Designing a helical minibinder against Hcp

A shallow surface of strands and loops poses a chemical problem: a binder must cover exposed nonpolar side chains while satisfying the charges and backbone groups scattered among them. The target here was such a site on Hcp, a secreted protein of the bacterial type VI secretion system. All structures and outcomes below were computed, and none was tested at the bench.

Target sequence: MALTGYLKVVGKNQGEIQGDCKQSGRENLIVVYEVDHSVEVPRDPHTGMPTGQRIHLPLKITKHLDQASPKLNQACTSGEQLSEVTLQFYRINEKGQEEHYYTIKLENAIIVKTRCYKPLTFLEENKPYKDMEEIFFSYEKIIWTYEPDGVEAEDSWLAPKSA

Starting binder, 73 residues: GEEEERRMGELAERTDNLRFIAAYYQYIKLKKRLRKLEPGSPEYRRLLPAYERQLRWARRYYREAERERRRRQ

The starting binder laid its second helix across the target's Pro58, Ile110, Val112 and Trp157, with salt bridges to the target's Glu40, Lys113 and Glu140. Each mutant was built on, and compared with, the best design so far, called the template. Mutations always refer to the binder.

1. p.Leu18Ser was predicted to impair binding severely. Leu18, early in the binder's second helix, had rested against the target's Pro58 and Phe136, and the mutant had no reliable docking arrangement. A polar hydroxyl was probably a poor match for this nonpolar patch.

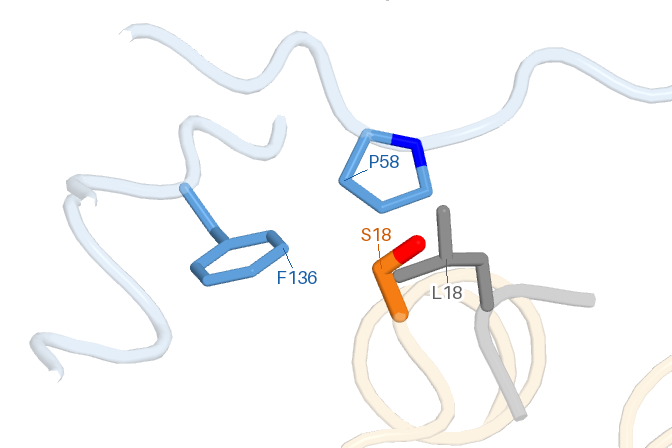
The p.Leu18Ser site beside target Pro58 and Phe136, with the old side chain gray, the new one orange and target residues blue. These views use one predicted model apiece and draw its polar contacts as dashes; the text counts only contacts that most of the models share.

2. p.Leu18Phe/p.Arg19Asn/p.Arg33Tyr underperformed badly in silico and could not be placed with confidence. It put a larger ring at the leucine site and removed the charges through which binder Arg19 and Arg33 had paired with target Glu40 and Glu140. Any of these changes could have been responsible.

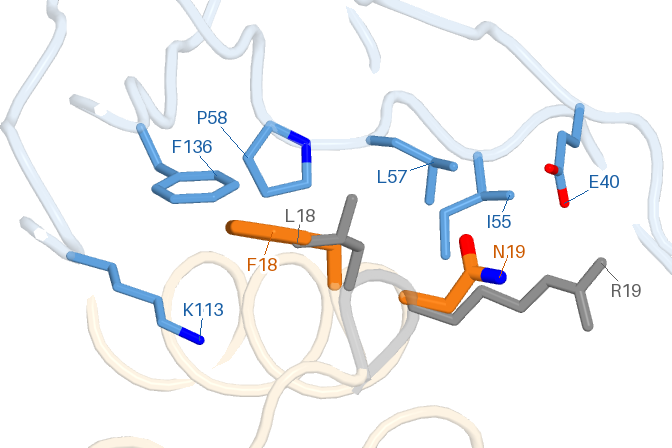
p.Leu18Phe and p.Arg19Asn laid onto the template's pose, near target Glu40, Leu57, Pro58 and Phe136.

3. p.Leu18Phe/p.Tyr25Phe/p.Arg53Asn was expected to reduce affinity sharply, again leaving the pose uncertain. Binder Tyr25 had covered target Ile110 and Val112, whereas Arg53, in the third helix, had only grazed target Gln53 and Trp157. Sharing Phe18 with the previous mutant made that residue a suspect, though it was not isolated.

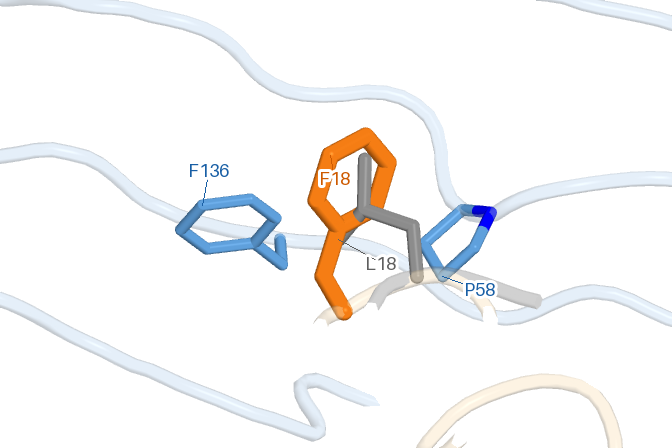
p.Leu18Phe beside target Pro58 and Phe136.

4. p.Ala22Leu/p.Arg33Asn/p.Leu47Met was predicted to destabilize the complex greatly, and no dependable pose emerged. Binder Ala22 had sat against target Pro58, Arg33 had paired with target Glu140, and Leu47 had brushed target Leu158. Crowding at position 22 and loss of the salt bridge were both plausible causes.

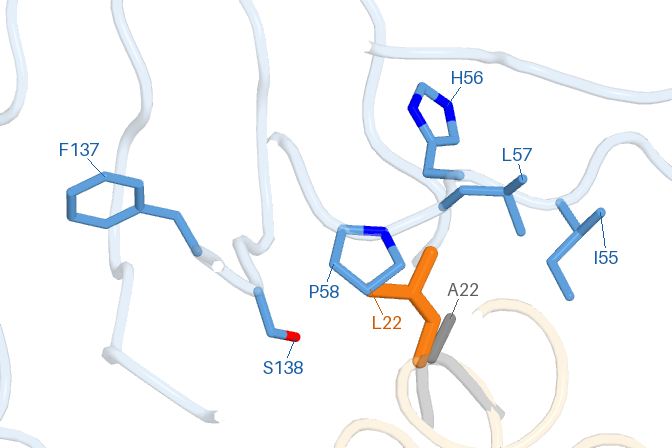
p.Ala22Leu laid onto the template's pose, near target Ile55, His56, Leu57 and Pro58.

5. With p.Glu13Asp, predicted binding was essentially unchanged. Neither acid, in the binder's first helix, held a lasting contact with the target. A hydrogen bond appeared elsewhere, from binder Arg60 to target Thr51, without evident benefit, and the template was kept.

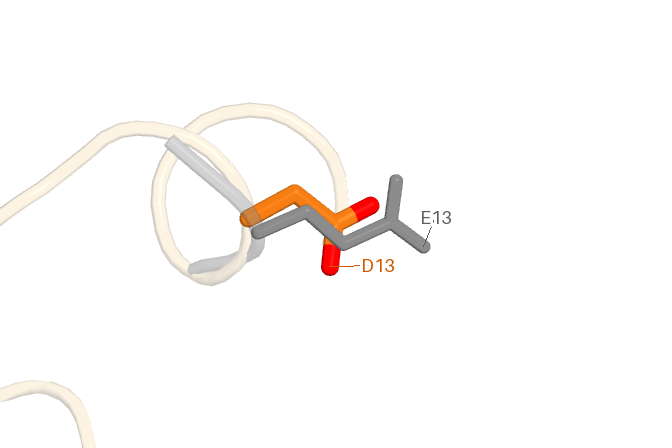
p.Glu13Asp, with no target residue close enough to be drawn.

6. p.Leu30Met underperformed in silico. Methionine met the same target residues as leucine, Trp157 and Leu158, and binder Arg33 gained a contact with Leu158, so the contacts did not explain the decline. Perhaps the branched, less flexible leucine fitted this spot more economically.

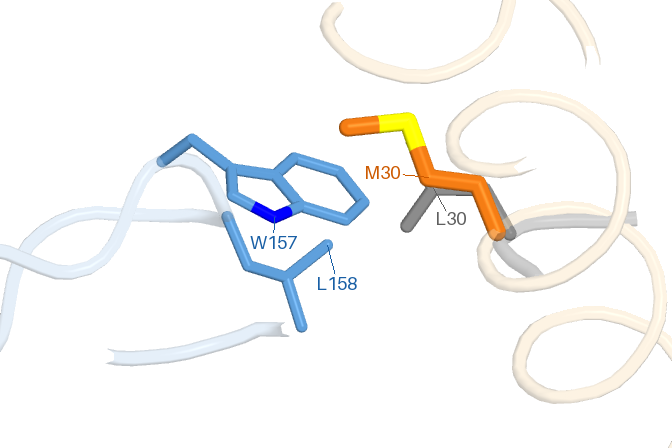
p.Leu30Met against target Trp157 and Leu158.

7. For p.Gln26Leu, a large drop in affinity was expected. Gln26, midway along the second helix, had hydrogen-bonded to the backbone of target His56 while lying against target Trp157. Leucine cannot make that bond, which may be why the mutant found no convincing position on the target.

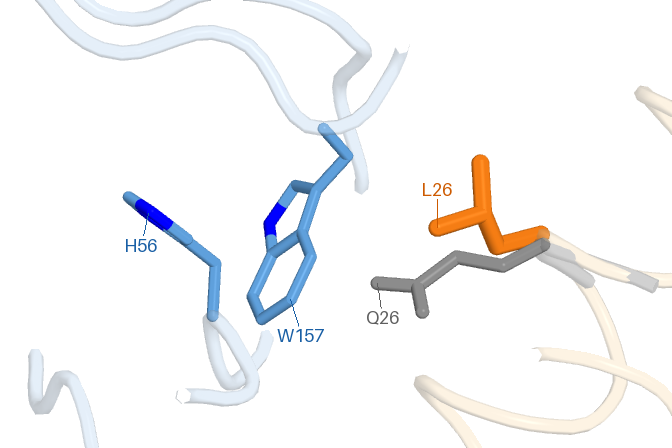
p.Gln26Leu near target His56 and Trp157.

8. p.Leu18Trp was predicted to destabilize the complex severely, leaving its geometry unresolved. Tryptophan is largely nonpolar, but its double ring was probably too bulky for the space leucine had occupied beside target Pro58 and Phe136.

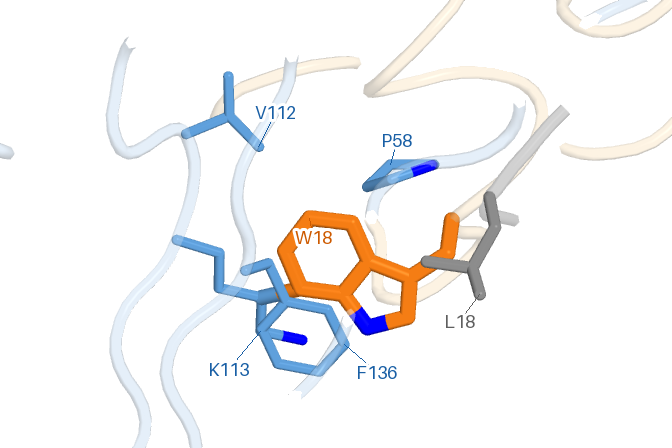
p.Leu18Trp among target Pro58, Val112, Lys113 and Phe136.

9. p.Gln26Thr fell far short of the template in silico and gave no trustworthy pose. Threonine can form hydrogen bonds, but it is shorter than glutamine and probably could not reach the backbone of target His56. Together with the leucine result, this suggested that the position needed both polarity and reach.

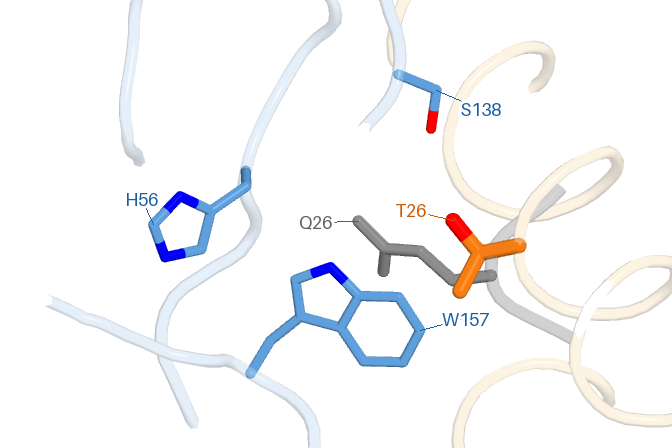
p.Gln26Thr near target His56, Ser138 and Trp157.

10. p.Leu18Tyr was predicted to impair binding heavily, and its placement was also uncertain. Every aromatic residue tried here had now fared poorly, alone or in combination, which supported the inference that the space by target Pro58 and Phe136 could not accommodate a ring.

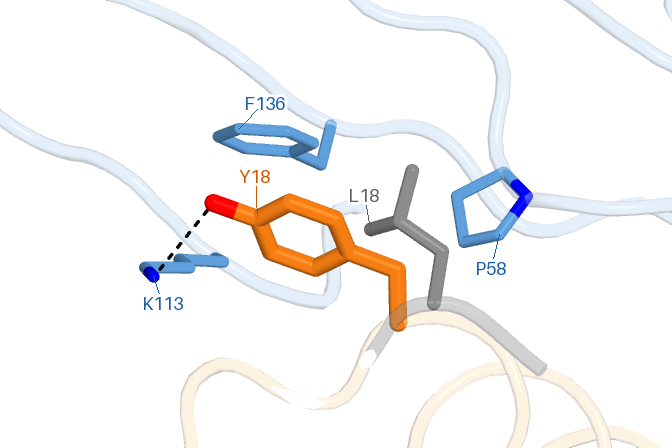
p.Leu18Tyr beside target Pro58, Lys113 and Phe136.

11. p.Ala12Val outperformed the template in silico and was carried forward. Neither residue at this first-helix position made a persistent contact with the target, so the interface offered no explanation. Valine may have altered packing within the binder itself.

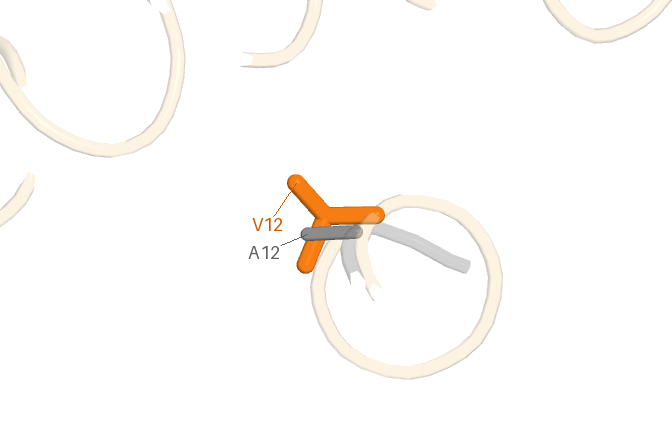
p.Ala12Val, with no target residue near enough to be shown.

12. p.Asp16Gln/p.Arg19Lys/p.Arg33Ile was expected to reduce affinity greatly. Binder Lys19 preserved arginine's salt bridge to target Glu40 and its contact with target Leu57. However, Gln16, in the loop before the second helix, only skimmed target Lys113, and Ile33 exchanged the pairing with target Glu140 for contact with Leu158. Binder Trp57 gained target Ile55, while binder Gln54 left target Trp157. The lost charge pairs were a likely cause, although the mutations were not separated.

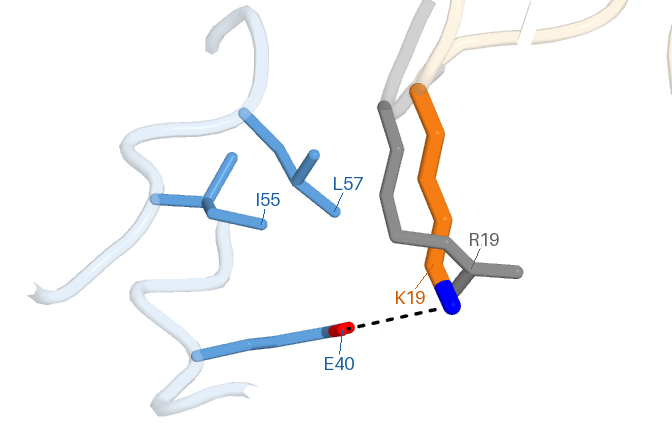
p.Arg19Lys near target Glu40, Ile55 and Leu57.

13. p.Arg7Glu/p.Leu18Ala/p.Lys29Tyr was predicted to improve binding and became the template. Position 7 stayed clear of the target, and Ala18 touched target Leu57 in place of Pro58 and Phe136. Lys29 had hydrogen-bonded to the backbone of target Asn108 and touched Trp157; Tyr29 spread its ring over Asn108, Glu140 and Trp157. Binder Arg53 gained contact with target Gln53 and a hydrogen bond to the Trp157 backbone, while binder Arg33 lost its salt bridge. The ring's broader coverage may have helped, but no single mutation could be credited. Alanine's acceptance suggested that serine's earlier trouble lay more in polarity than size, though the background differed.

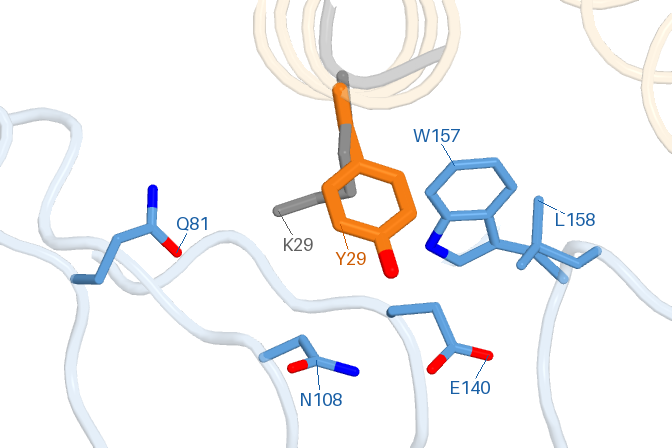
p.Lys29Tyr among target Gln81, Asn108, Glu140, Trp157 and Leu158.

14. p.Tyr25Phe performed about as well as the template in silico and was not adopted. Either ring lay against target Val112, suggesting that the hydroxyl contributed little. Binder Arg53 lost contact with target Gln53, and binder Trp57 with target Pro42, at no clear cost. This mutation was therefore unlikely to explain mutant 3 by itself.

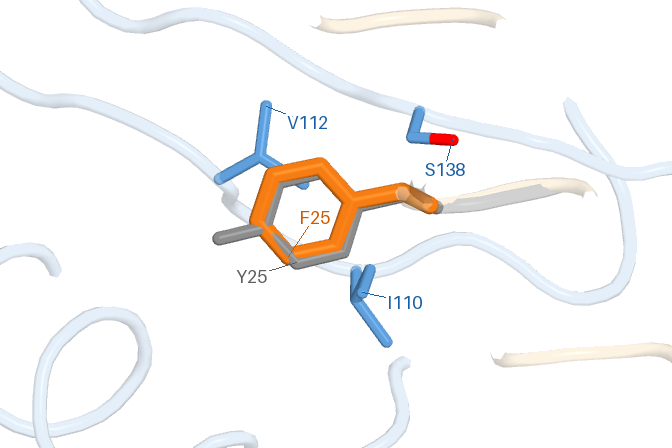
p.Tyr25Phe near target Ile110, Val112 and Ser138.

15. p.Arg53Gln was predicted to destabilize the complex. The binder's arginine had reached from the third helix to target Gln53 and the backbone of target Trp157, whereas the shorter glutamine held no lasting contact. Binder Trp57 also left target Pro42, but that had been harmless in the previous mutant, so arginine's lost hydrogen bond seemed the likelier cause.

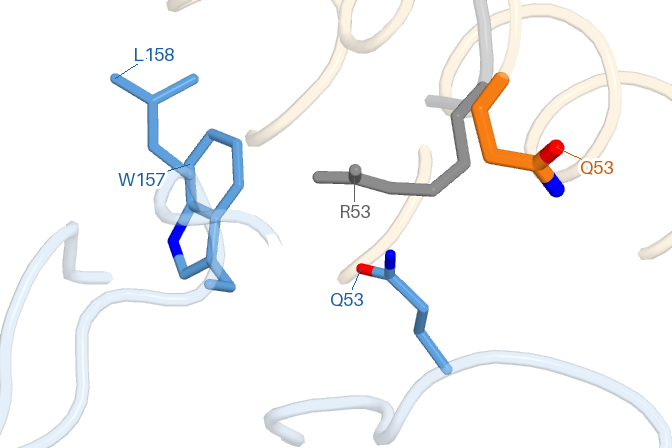
p.Arg53Gln near target Gln53, Trp157 and Leu158.

16. p.Lys32Leu was expected to enhance affinity, and it joined the template. Lys32, in the second helix, had made no stable target contact; leucine settled against target Ile110, plausibly shielding that nonpolar side chain from water. The pose also shifted. Binder Glu13 took over from Asp16 in pairing with target Lys113, binder Ile21 and Ala22 reached target Leu57 and Ile55 respectively, and binder Arg19 left target Glu40 and Leu57. The gain may thus have reflected the whole rearrangement.

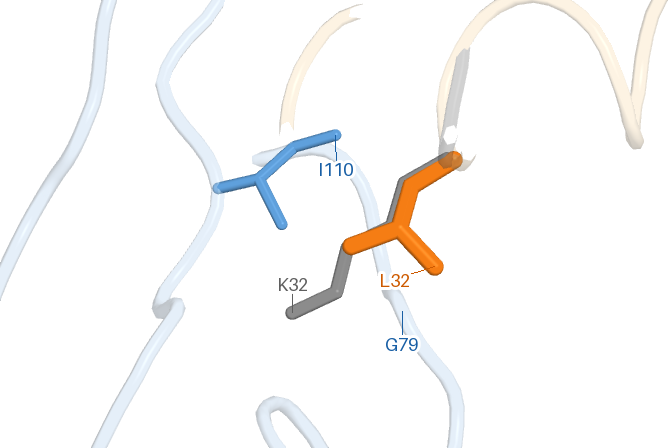
p.Lys32Leu near target Gly79 and Ile110, with the old binder laid onto the new pose.

17. p.Arg19Met/p.Tyr25Met/p.Gln26His underperformed in silico. Binder Met19 kept arginine's contact with target Pro42 and added Ile55, and Met25 still covered target Pro58 and Val112. His26 retained the hydrogen bond to the target His56 backbone and the Trp157 contact, and also leaned on His56. Binder Ala18 lost target Leu57, but with so much preserved, the contacts gave no clear explanation.

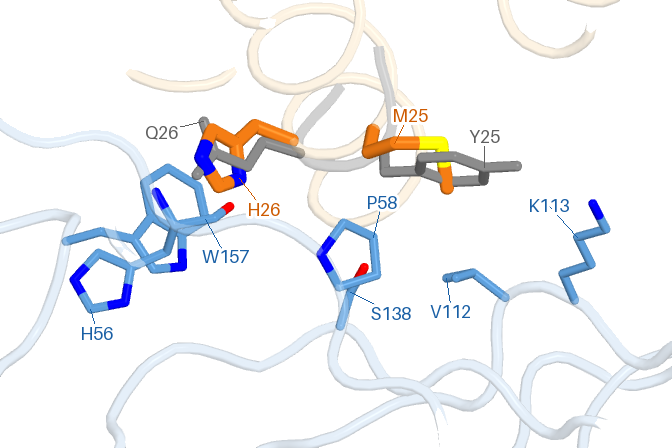
p.Tyr25Met and p.Gln26His near target His56, Pro58, Val112 and Trp157.

18. p.Tyr25Val was predicted to impair binding greatly. Tyrosine had spanned target Pro58 and Val112, but valine reached only Pro58, and binder Ala18 and Ile21 both lost target Leu57. Since phenylalanine had been tolerated, the likely deficit was bulk and reach, although valine's weaker preference for helices may have contributed.

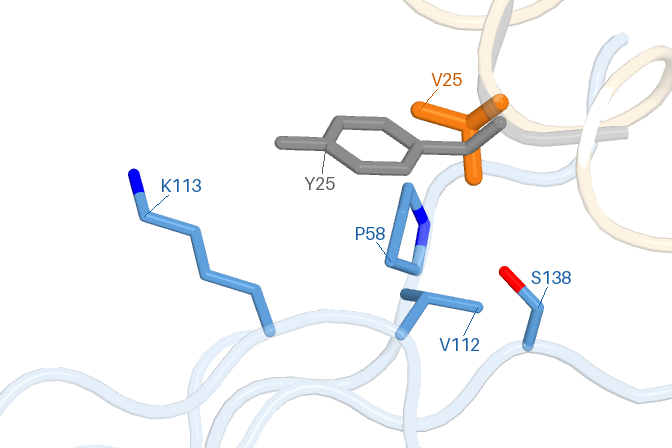
p.Tyr25Val near target Pro58, Val112, Lys113 and Ser138.

The best design overall was mutant 16, carrying p.Arg7Glu/p.Ala12Val/p.Leu18Ala/p.Lys29Tyr/p.Lys32Leu. It far outperformed the starting binder in silico, and its interface was modelled with confidence.

Final sequence: GEEEEREMGELVERTDNARFIAAYYQYIYLKLRLRKLEPGSPEYRRLLPAYERQLRWARRYYREAERERRRRQ

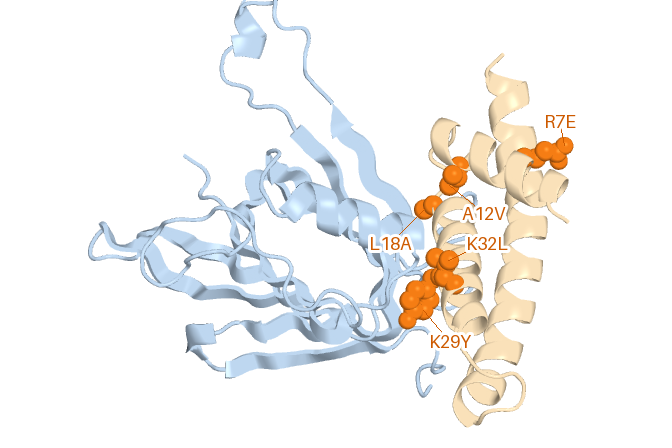
The whole final complex, with the target pale blue, the binder pale orange and side chains differing from the start as orange spheres.

For this target, the predictions favored an interface carried by the binder's second helix. Its center called for an aromatic ring at position 25, over target Pro58 and Val112, and glutamine at 26, reaching the target His56 backbone. Leucine was favored at 30, against target Trp157 and Leu158, and at 32, against target Ile110. Tyr29, though never tested alone, covered target Asn108, Ile110, Ser138 to Glu140 and Trp157 in the final model, hydrogen-bonding to the backbones of Asn108 and Glu140. Nonaromatic, nonpolar residues at 18, 21 and 22 met target Leu57 and Ile55.

Polar groups bordered this core. Binder Glu13 paired with target Lys113, and binder Lys36 bonded to the backbones of target Ser78 and Gly79. Binder Arg46 and Arg33, its bridge restored, paired with target Glu140, although binder Glu43 placed a like charge nearby. Arginine was preferred to glutamine at 53 before the pose shifted. The predictions argued against serine or aromatic rings at 18, valine at 25, leucine or threonine at 26, and methionine at 30. They also counseled caution in replacing Arg33, which was changed only in combinations, all of which fared much worse.